Interviewer: The target is a bacterial 5-carboxymethyl-2-hydroxymuconate isomerase: MPHIVIEGPVSVEKFYQHFEVISRRQDDTIFKVKDVFINQEKDRVLLESIVVEDRILHVFYMVLTQQEMERVTVRLDPLTSPEKTAGVKRLIALIGHKLKSQHPDCRYSAHNLAGYLLP

The starting binder is a nanobody, numbered sequentially along its chain: EVQLVESGGGQVETGGSLRLSCQASGSLFRFINLAWFRQRPGKEREFVATIFKKLGDTTYGSSVKGRFTISRDNAKSTVYLQMNSLKPEDTAVYYCYADSATDDSWGQGTQVTVSS

The two are predicted to dock like this:
């Protein structure tokens, strides 16, 4: 299962507060995150996600989990889990990149997306 | 495509100050956050500061907090980095970064050199 772990002063609540709809096209792939949801405890964020790739529509949720004050995971929701295509992996990597661009002193501490990660 | 152009770099003595500017080719309201990164000699590019569109809040890397201030002027489509109490370890190429719903952009960078 594709995933990223980010360590540093990173916050799913802060990501939620600043979230804006994502709509990108790269080559023949369309990437969208249409909406964002946070739970009552403010330690889980769901991202309503779409990838259109090779004319196939993938609709799924990504889950951002605050595991500790300085650790966040980005994963696919197992109940809506799509086929793990290159496009789906690229969208996960984009979310990791946004987290790193928004929070100081963060690093990727674990992942299985070699070749997909963005600085 | 958004273009970002940094300026204000140069050479300065330890303890001195510089102000960097980053002018965007369009409205700053299209960006989720505007940030400065730097690349020190032989190091990877590192976060310096960001300012968000929503709430207008800022955050700073631990090595610059208290010395650097990020700000923006929406009318001029410009982001600033005021750098005070400069140290030799602040010597780097400084890059402006802008993130939006549709793309992200990097400037070409401006060199800052802090001499002893």
């Amino acid at each position: 299962m594709p995933h990223i772990v980010i360590e540093g002063p990173v916050s799913v609540e802060k990501f939620y507060q600043h979230f804006e709809v994502i709509s990108r096209r790269q080559d023949d792939t369309i990437f969208k995150v249409k909406d964002v949801f946070i739970n009552q405890e403010k330690d889980r964020v769901l991202l309503e996600s779409i990838v259109v790739e090779d004319r196939i529509l993938h609709v799924f949720y990504m889950v951002l989990t605050q595991q500790e004050m300085e650790r966040v995971t980005v994963r696919l929701d197992p109940l809506t889990s799509p086929e793990k295509t290159a496009g789906v992996k690229r969208l996960i990597a984009l979310i990791g990149h946004k987290l790193k661009s928004q929070h100081p002193d963060c690093r990727y501490s674990a992942h299985n997306l070699a070749g997909y990660l963005l600085p | 495509e958004v273009q970002l152009v940094e300026s204000g770099g140069g050479q300065v003595e330890t303890g001195g100050s510089l102000r960097l500017s980053c002018q965007a080719s369009g409205s700053l309201f299209r960006f989720i956050n505007l940030a400065w990164f730097r690349q020190r000699p032989g190091k990877e590019r590192e976060f310096v500061a960001t300012i968000f569109k929503k709430l207008g809040d800022t955050t700073y890397g631990s090595s610059v907090k208290g010395r650097f201030t990020i700000s923006r002027d929406n009318a001029k489509s410009t982001v600033y980095l005021q750098m005070n109490s400069l140290k030799p370890e602040d010597t780097a190429v400084y890059y402006c970064y802008a993130d939006s719903a549709t793309d992200d952009s990097w400037g070409q960078g401006t060199q800052v050199t802090v001499s002893s």

Where do they meet?

Designer: The target offers helical residues K14, Q17, H18, H97, K98 and S101, strand residues I22, S23 and R24, and loop residues E20, V21 and Q102 through D105. The nanobody uses all three CDR loops and part of its framework. All structures and binding outcomes here are computational estimates, and none has been measured.

Interviewer: What does the binder edit A101S do in CDR3?

Designer: The alanine makes a backbone-to-backbone hydrogen bond with target S23. Serine gives a predicted gain and is carried forward. The same bond persists and no new contact appears, so the contacts leave the gain unexplained.

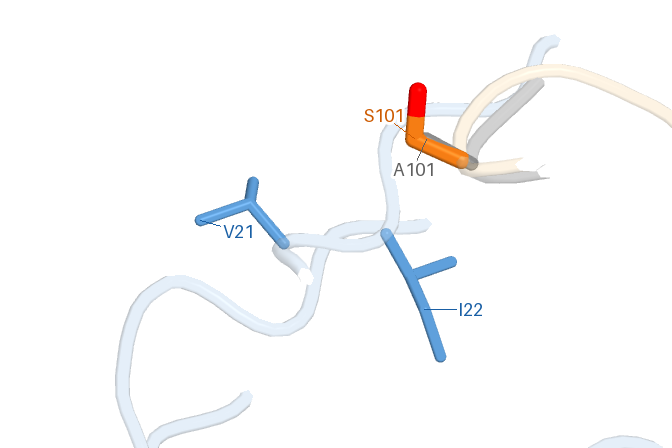
A101S beside target V21 and I22, with the old side chain gray, the new one orange and target residues blue. Dashes in these pictures mark polar contacts in a single prediction; a bond that most other predictions lack is treated as absent in the text.

Interviewer: And S101M/D104E, both in CDR3?

Designer: Binder S101 holds that bond to target S23, while D104 forms a salt bridge with target R24 and a hydrogen bond with H97. Computed binding goes down sharply, and no reliable pose emerges. Either longer side chain might fit poorly, but their effects cannot be separated.

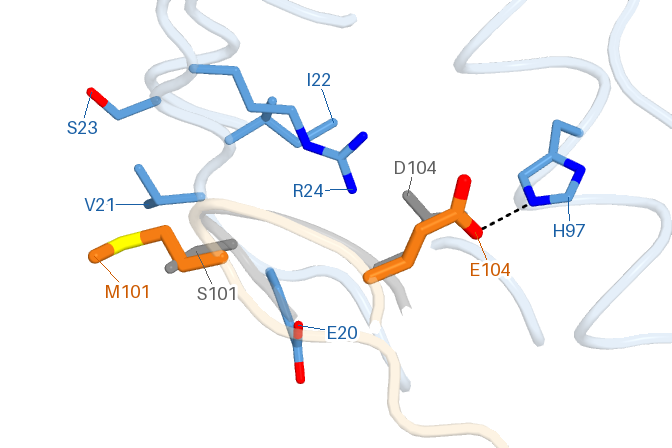
S101M/D104E with target E20 through R24 and H97.

Interviewer: What about D104T alone?

Designer: It replaces the aspartate that engages target R24 and H97. The result is a large predicted loss, again without a dependable pose. Threonine cannot form a salt bridge, which may matter with the loop as it stands.

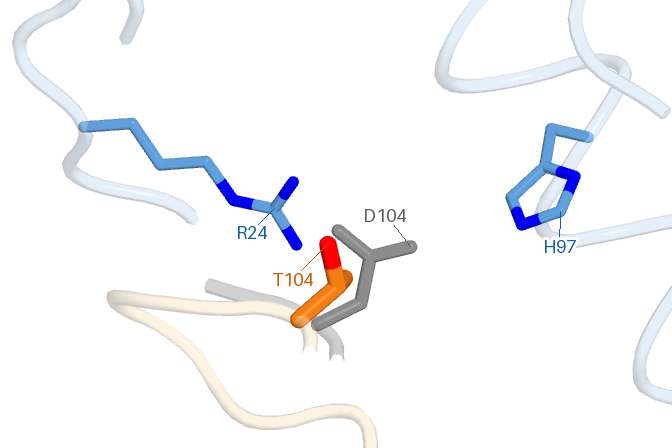
D104T with target R24 and H97.

Interviewer: How does N33Q fare in CDR1?

Designer: The asparagine hydrogen-bonds to the backbone of target S101. Glutamine is predicted to be tolerated, with little change, and is not adopted. It keeps that bond and also reaches target Q102. However, binder T50 loses its packing on Q102, S100 its bond to K98, and D104 its salt bridge with R24, so the changes may cancel.

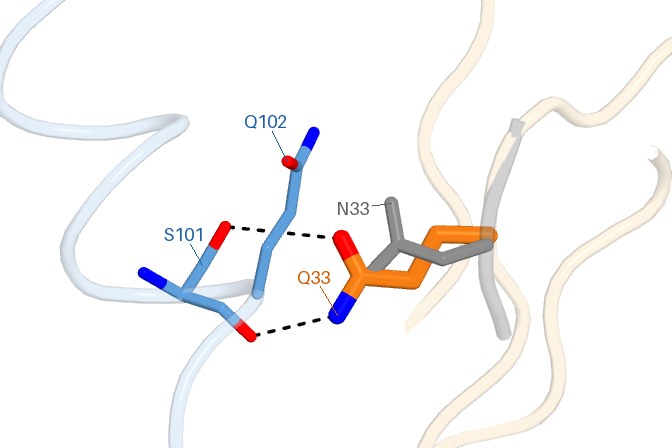
N33Q with target S101 and Q102.

Interviewer: What happens with I32P/L55G/D57E/D103E?

Designer: Binder I32 in CDR1 rests against target E20. In CDR2, L55 packs against target H18 and D57 hydrogen-bonds to it, while in CDR3 the D103 backbone bonds to R24. This variant is expected to be a much weaker binder.

Proline still meets E20, and E57 keeps the H18 bond, adding packing there and a salt bridge to K14. Binder T50 trades its Q102 contact for a bond to the target S101 backbone. But G55 has no lasting contact, E103 only grazes R24, and framework residues F37 and F47 lose contact with target S101 and H103, respectively. The binder may sit less snugly overall.

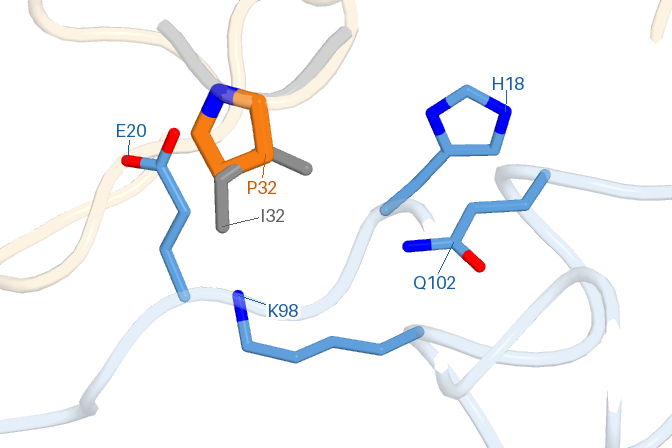
I32P with target H18, E20, K98 and Q102.

Interviewer: What about S100G/D104T in CDR3?

Designer: The backbone of binder S100 bonds to target R24 and K98, and D104 engages R24 and H97. The pair is predicted to be advantageous and joins A101S in the best design so far.

Glycine keeps both backbone bonds, and T104 hydrogen-bonds to R24. Binder Y97 gains a bond to target S101, and binder S101 gains one to the V21 backbone, although K54 loses a bond to H18 and L55 its packing there. Since D104T alone is a large predicted loss, glycine may let the loop settle in a way that accommodates threonine.

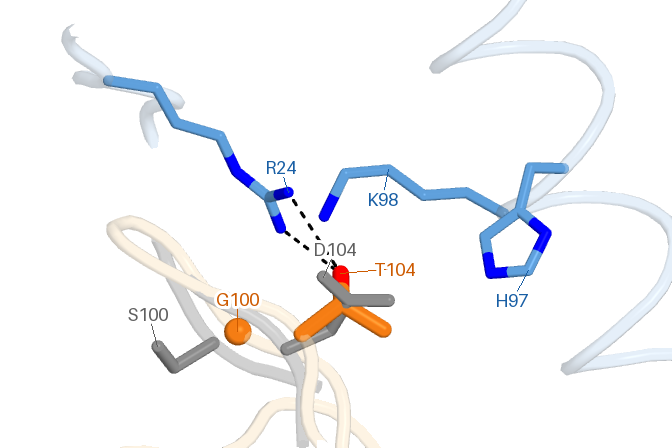
S100G/D104T with target R24, H97 and K98.

Interviewer: And F52I in CDR2?

Designer: The phenylalanine lies against target K14, H18 and Q102. Isoleucine brings a steep predicted loss, with no trustworthy pose. A broad, flat ring probably spans those three residues in a way that a smaller, branched side chain cannot.

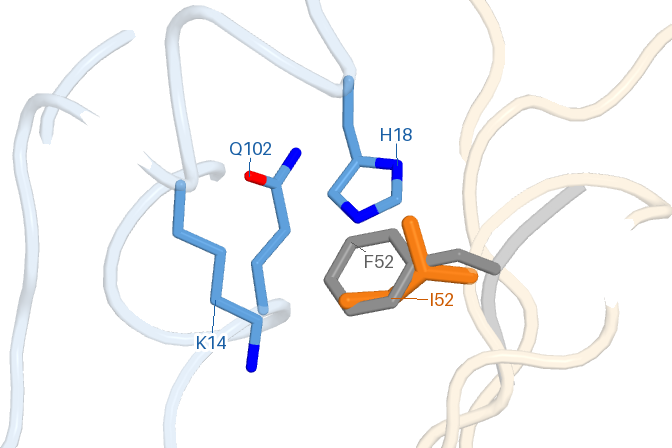
F52I superimposed on the earlier design's pose, with target K14, H18 and Q102.

Interviewer: How about I32V/D99F/G100Y/D103S?

Designer: Binder I32 now touches target H18 and E20. D99 in CDR3 forms salt bridges with R24 and K98, the G100 backbone bonds to both, and the D103 backbone bonds to R24. The combination is predicted to be severely damaging, and its placement is uncertain. Removing two acids and adding two bulky rings near these positive residues is a plausible cause, though no edit is isolated.

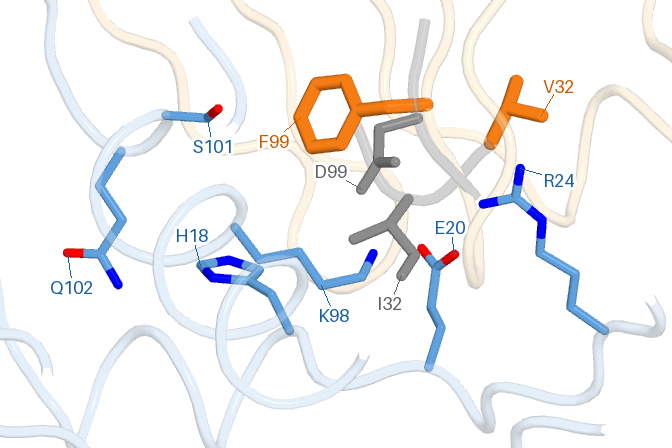
D99F and I32V with target H18, E20, R24, K98, S101 and Q102.

Interviewer: What comes of N33Q/T50D/D57E/D103E?

Designer: Binder N33 bonds to the target S101 backbone, T50 in CDR2 packs against Q102, D57 bonds to H18, and the D103 backbone bonds to R24. Computed binding goes up, and all four edits enter the best design so far.

Q33 keeps its bond and adds contact with Q102, while D50 only brushes target S101 and Q102. E57 both bonds to and packs against H18, and E103 keeps the backbone bond. Binder I32 and K54 stop packing on H18, and Y97 loses its bond to H97. The longer side chains at 33 and 57 may fill the interface better, but N33Q alone is neutral, and D57E/D103E also occurs in a variant with a large predicted loss. The credit belongs to the combination.

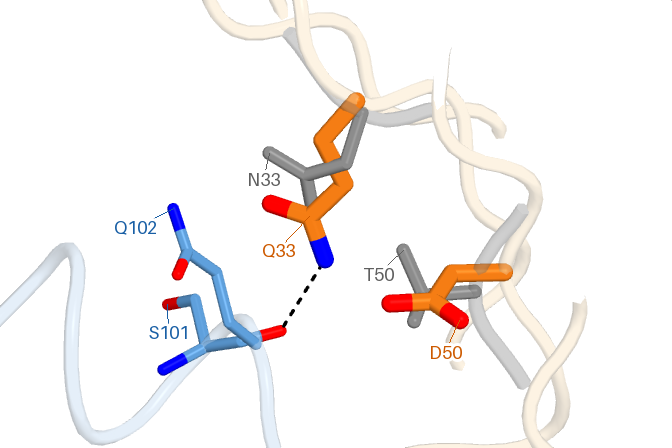
N33Q and T50D with target S101 and Q102.

Interviewer: And T102V/E103D in CDR3?

Designer: Binder T102 skims target S23 and R24, and the E103 backbone bonds to R24. Predicted binding is essentially unchanged, so the edits are not kept. The new residues make the same contacts, as might be expected for conservative changes where the side chains touch little.

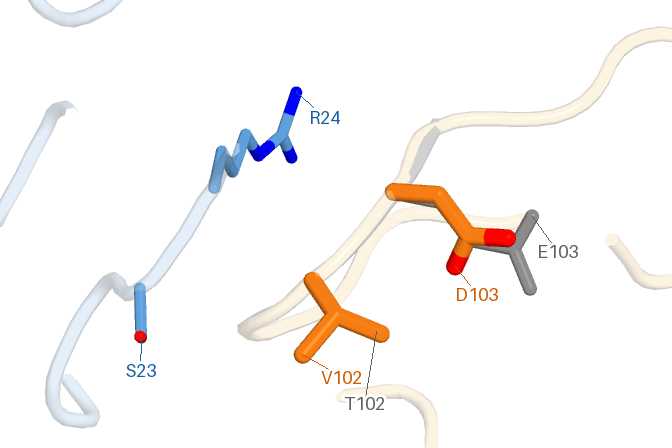
T102V/E103D with target S23 and R24.

Interviewer: What does I32L/T59S/S101A/T102S do?

Designer: Binder I32 contacts target E20, and T59 in CDR2 bonds to K14 and rests on P104. Binder S101 bonds to the backbones of V21 and S23, while T102 is marginal. Computed binding drops heavily, leaving no convincing pose. Alanine lacks the hydroxyl that reaches V21, and serine lacks threonine's methyl for packing at 59, so several small losses may add up.

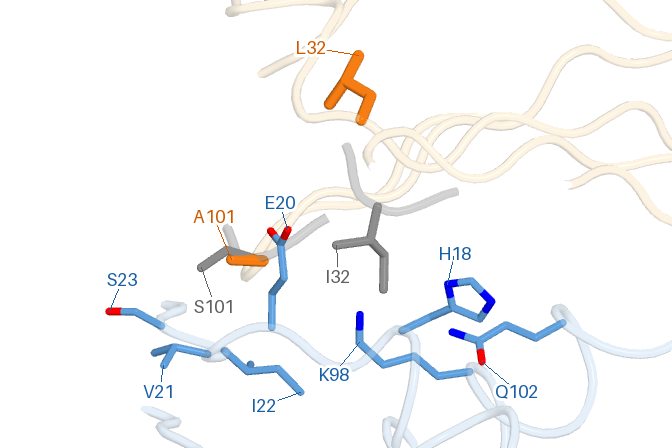
S101A and I32L superimposed on the earlier design's pose, with target H18, E20 through S23, K98 and Q102.

Interviewer: What about T102F?

Designer: That threonine has only glancing contact with target S23 and R24. Phenylalanine is predicted to be strongly damaging. It does pack against S23, and binder I32 regains H18, but E103 loses its bond to R24, and F47 and Y97 lose their packing on H103 and H97, respectively. The ring seems to win a local contact by shifting the rest of the binder.

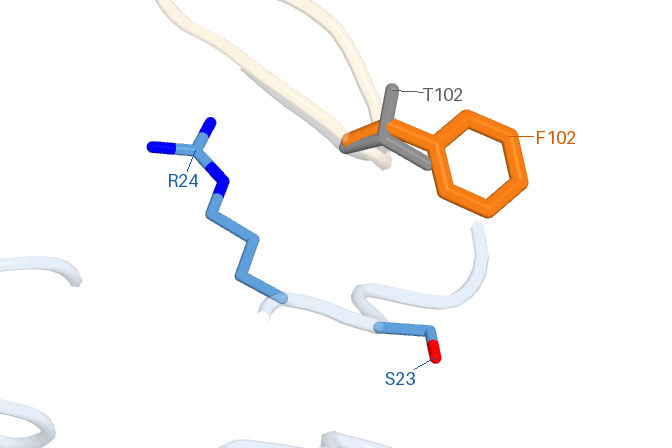
T102F with target S23 and R24.

Interviewer: And D50L/F52L/K54R/D99N?

Designer: Binder D50 lightly touches target S101 and Q102, and F52 covers K14, H18 and Q102. K54 in CDR2 bonds to the Q17 backbone, and D99 pairs with R24 and K98. The variant is expected to be a far weaker binder and has no reliable pose. Losing the ring at 52 and the charge at 99 are both plausible causes, though the four edits cannot be disentangled.

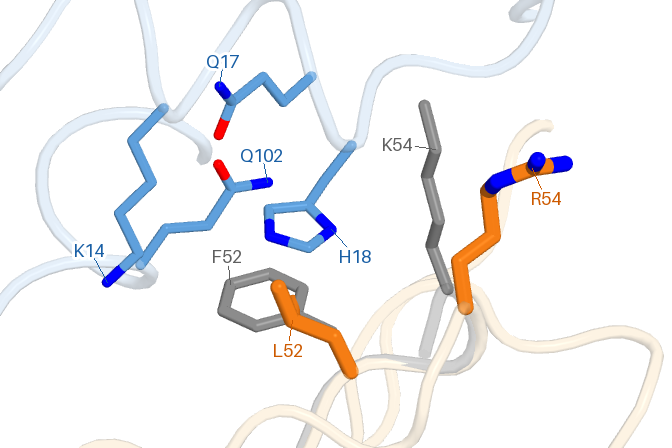
F52L and K54R superimposed on the earlier design's pose, with target K14, Q17, H18 and Q102.

Interviewer: How does Q33F fare?

Designer: The glutamine bonds to the target S101 backbone and lies against Q102. There is a large predicted loss, and the complex cannot be modelled with confidence. Asparagine and glutamine both supply that hydrogen bond, whereas a phenyl ring cannot and may also crowd the site.

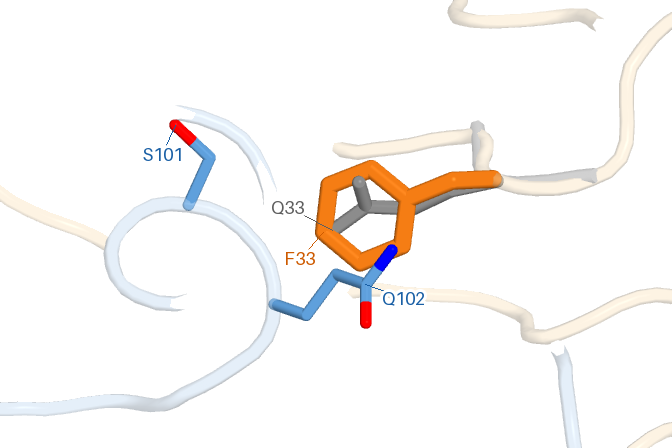
Q33F superimposed on the earlier design's pose, with target S101 and Q102.

Interviewer: What about D50T/T104D?

Designer: Both restore starting residues. Binder D50 grazes target S101 and Q102, and T104 hydrogen-bonds to R24. Computed binding goes down. T50 hardly meets Q102, while D104 recovers the R24 salt bridge. Binder Y97 regains its bond to H97 but stops packing against H97 and target S101, and D99 loses its packing on K98. The recovered bonds may not make up for the looser fit.

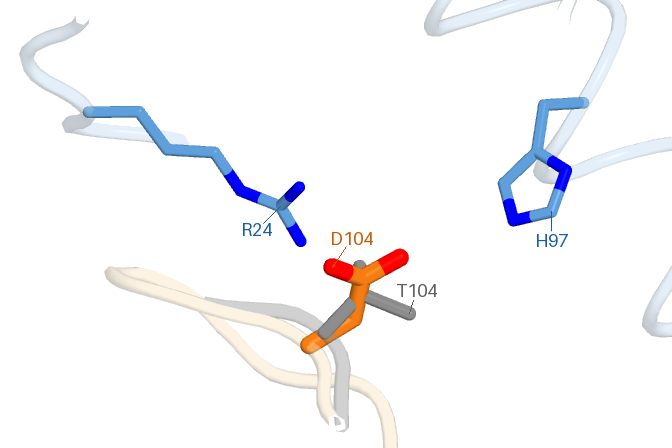
T104D with target R24 and H97.

Interviewer: And D50T/E103G?

Designer: Binder D50 has those same light contacts, and the E103 backbone bonds to target R24. The pair gives a large predicted loss. T50 just brushes Q102, G103 loses the bond to R24, and D99 no longer packs on K98. Glycine may make this part of the loop too mobile. D50T appears in both of these variants, so aspartate could matter more than its sparse contacts suggest, but it is never tested alone.

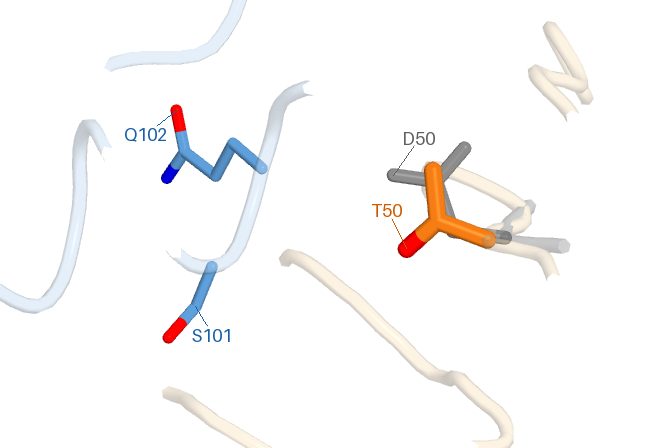
D50T with target S101 and Q102.

Interviewer: Which design is best overall?

Designer: The one carrying N33Q/T50D/D57E/S100G/A101S/D103E/D104T. It is expected to be a much stronger binder than the start, and its interface is predicted with confidence.

Its sequence is: EVQLVESGGGQVETGGSLRLSCQASGSLFRFIQLAWFRQRPGKEREFVADIFKKLGETTYGSSVKGRFTISRDNAKSTVYLQMNSLKPEDTAVYYCYADGSTETSWGQGTQVTVSS

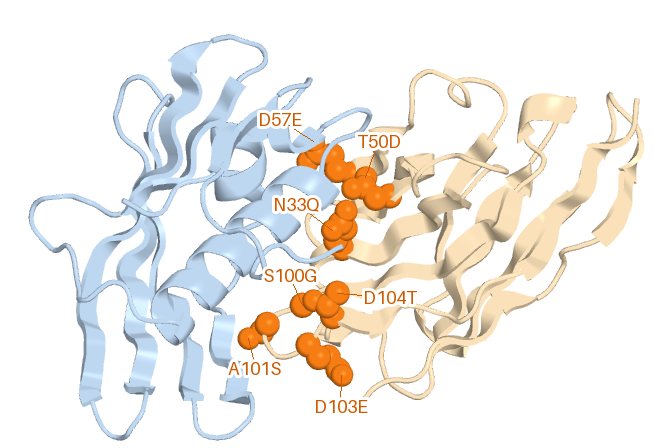
The whole final complex, with the target pale blue, the binder pale orange and side chains that differ from the start as orange spheres.

Interviewer: So what does this target want from a binder?

Designer: The predictions favor a CDR3 fitted closely against target V21 through R24 and K98. That means an acid at binder 99, glycine at 100 together with threonine at 104, serine at 101, a small residue at 102, and either acid at 103, whose backbone bonds to R24.

Elsewhere they favor an amide at binder 33 for the target S101 backbone, and an aromatic ring at 52 across K14, H18 and Q102. The best design also has D50, E57 against target H18, K53 paired with E20, and F37, F47 and Y97 packing around target S101.

They argue against bulky rings at binder 33 or 102, against shrinking F52, and, less certainly, against glycine at 103 or losing the charge at 99. An added contact or salt bridge does not ensure a predicted gain when packing elsewhere loosens.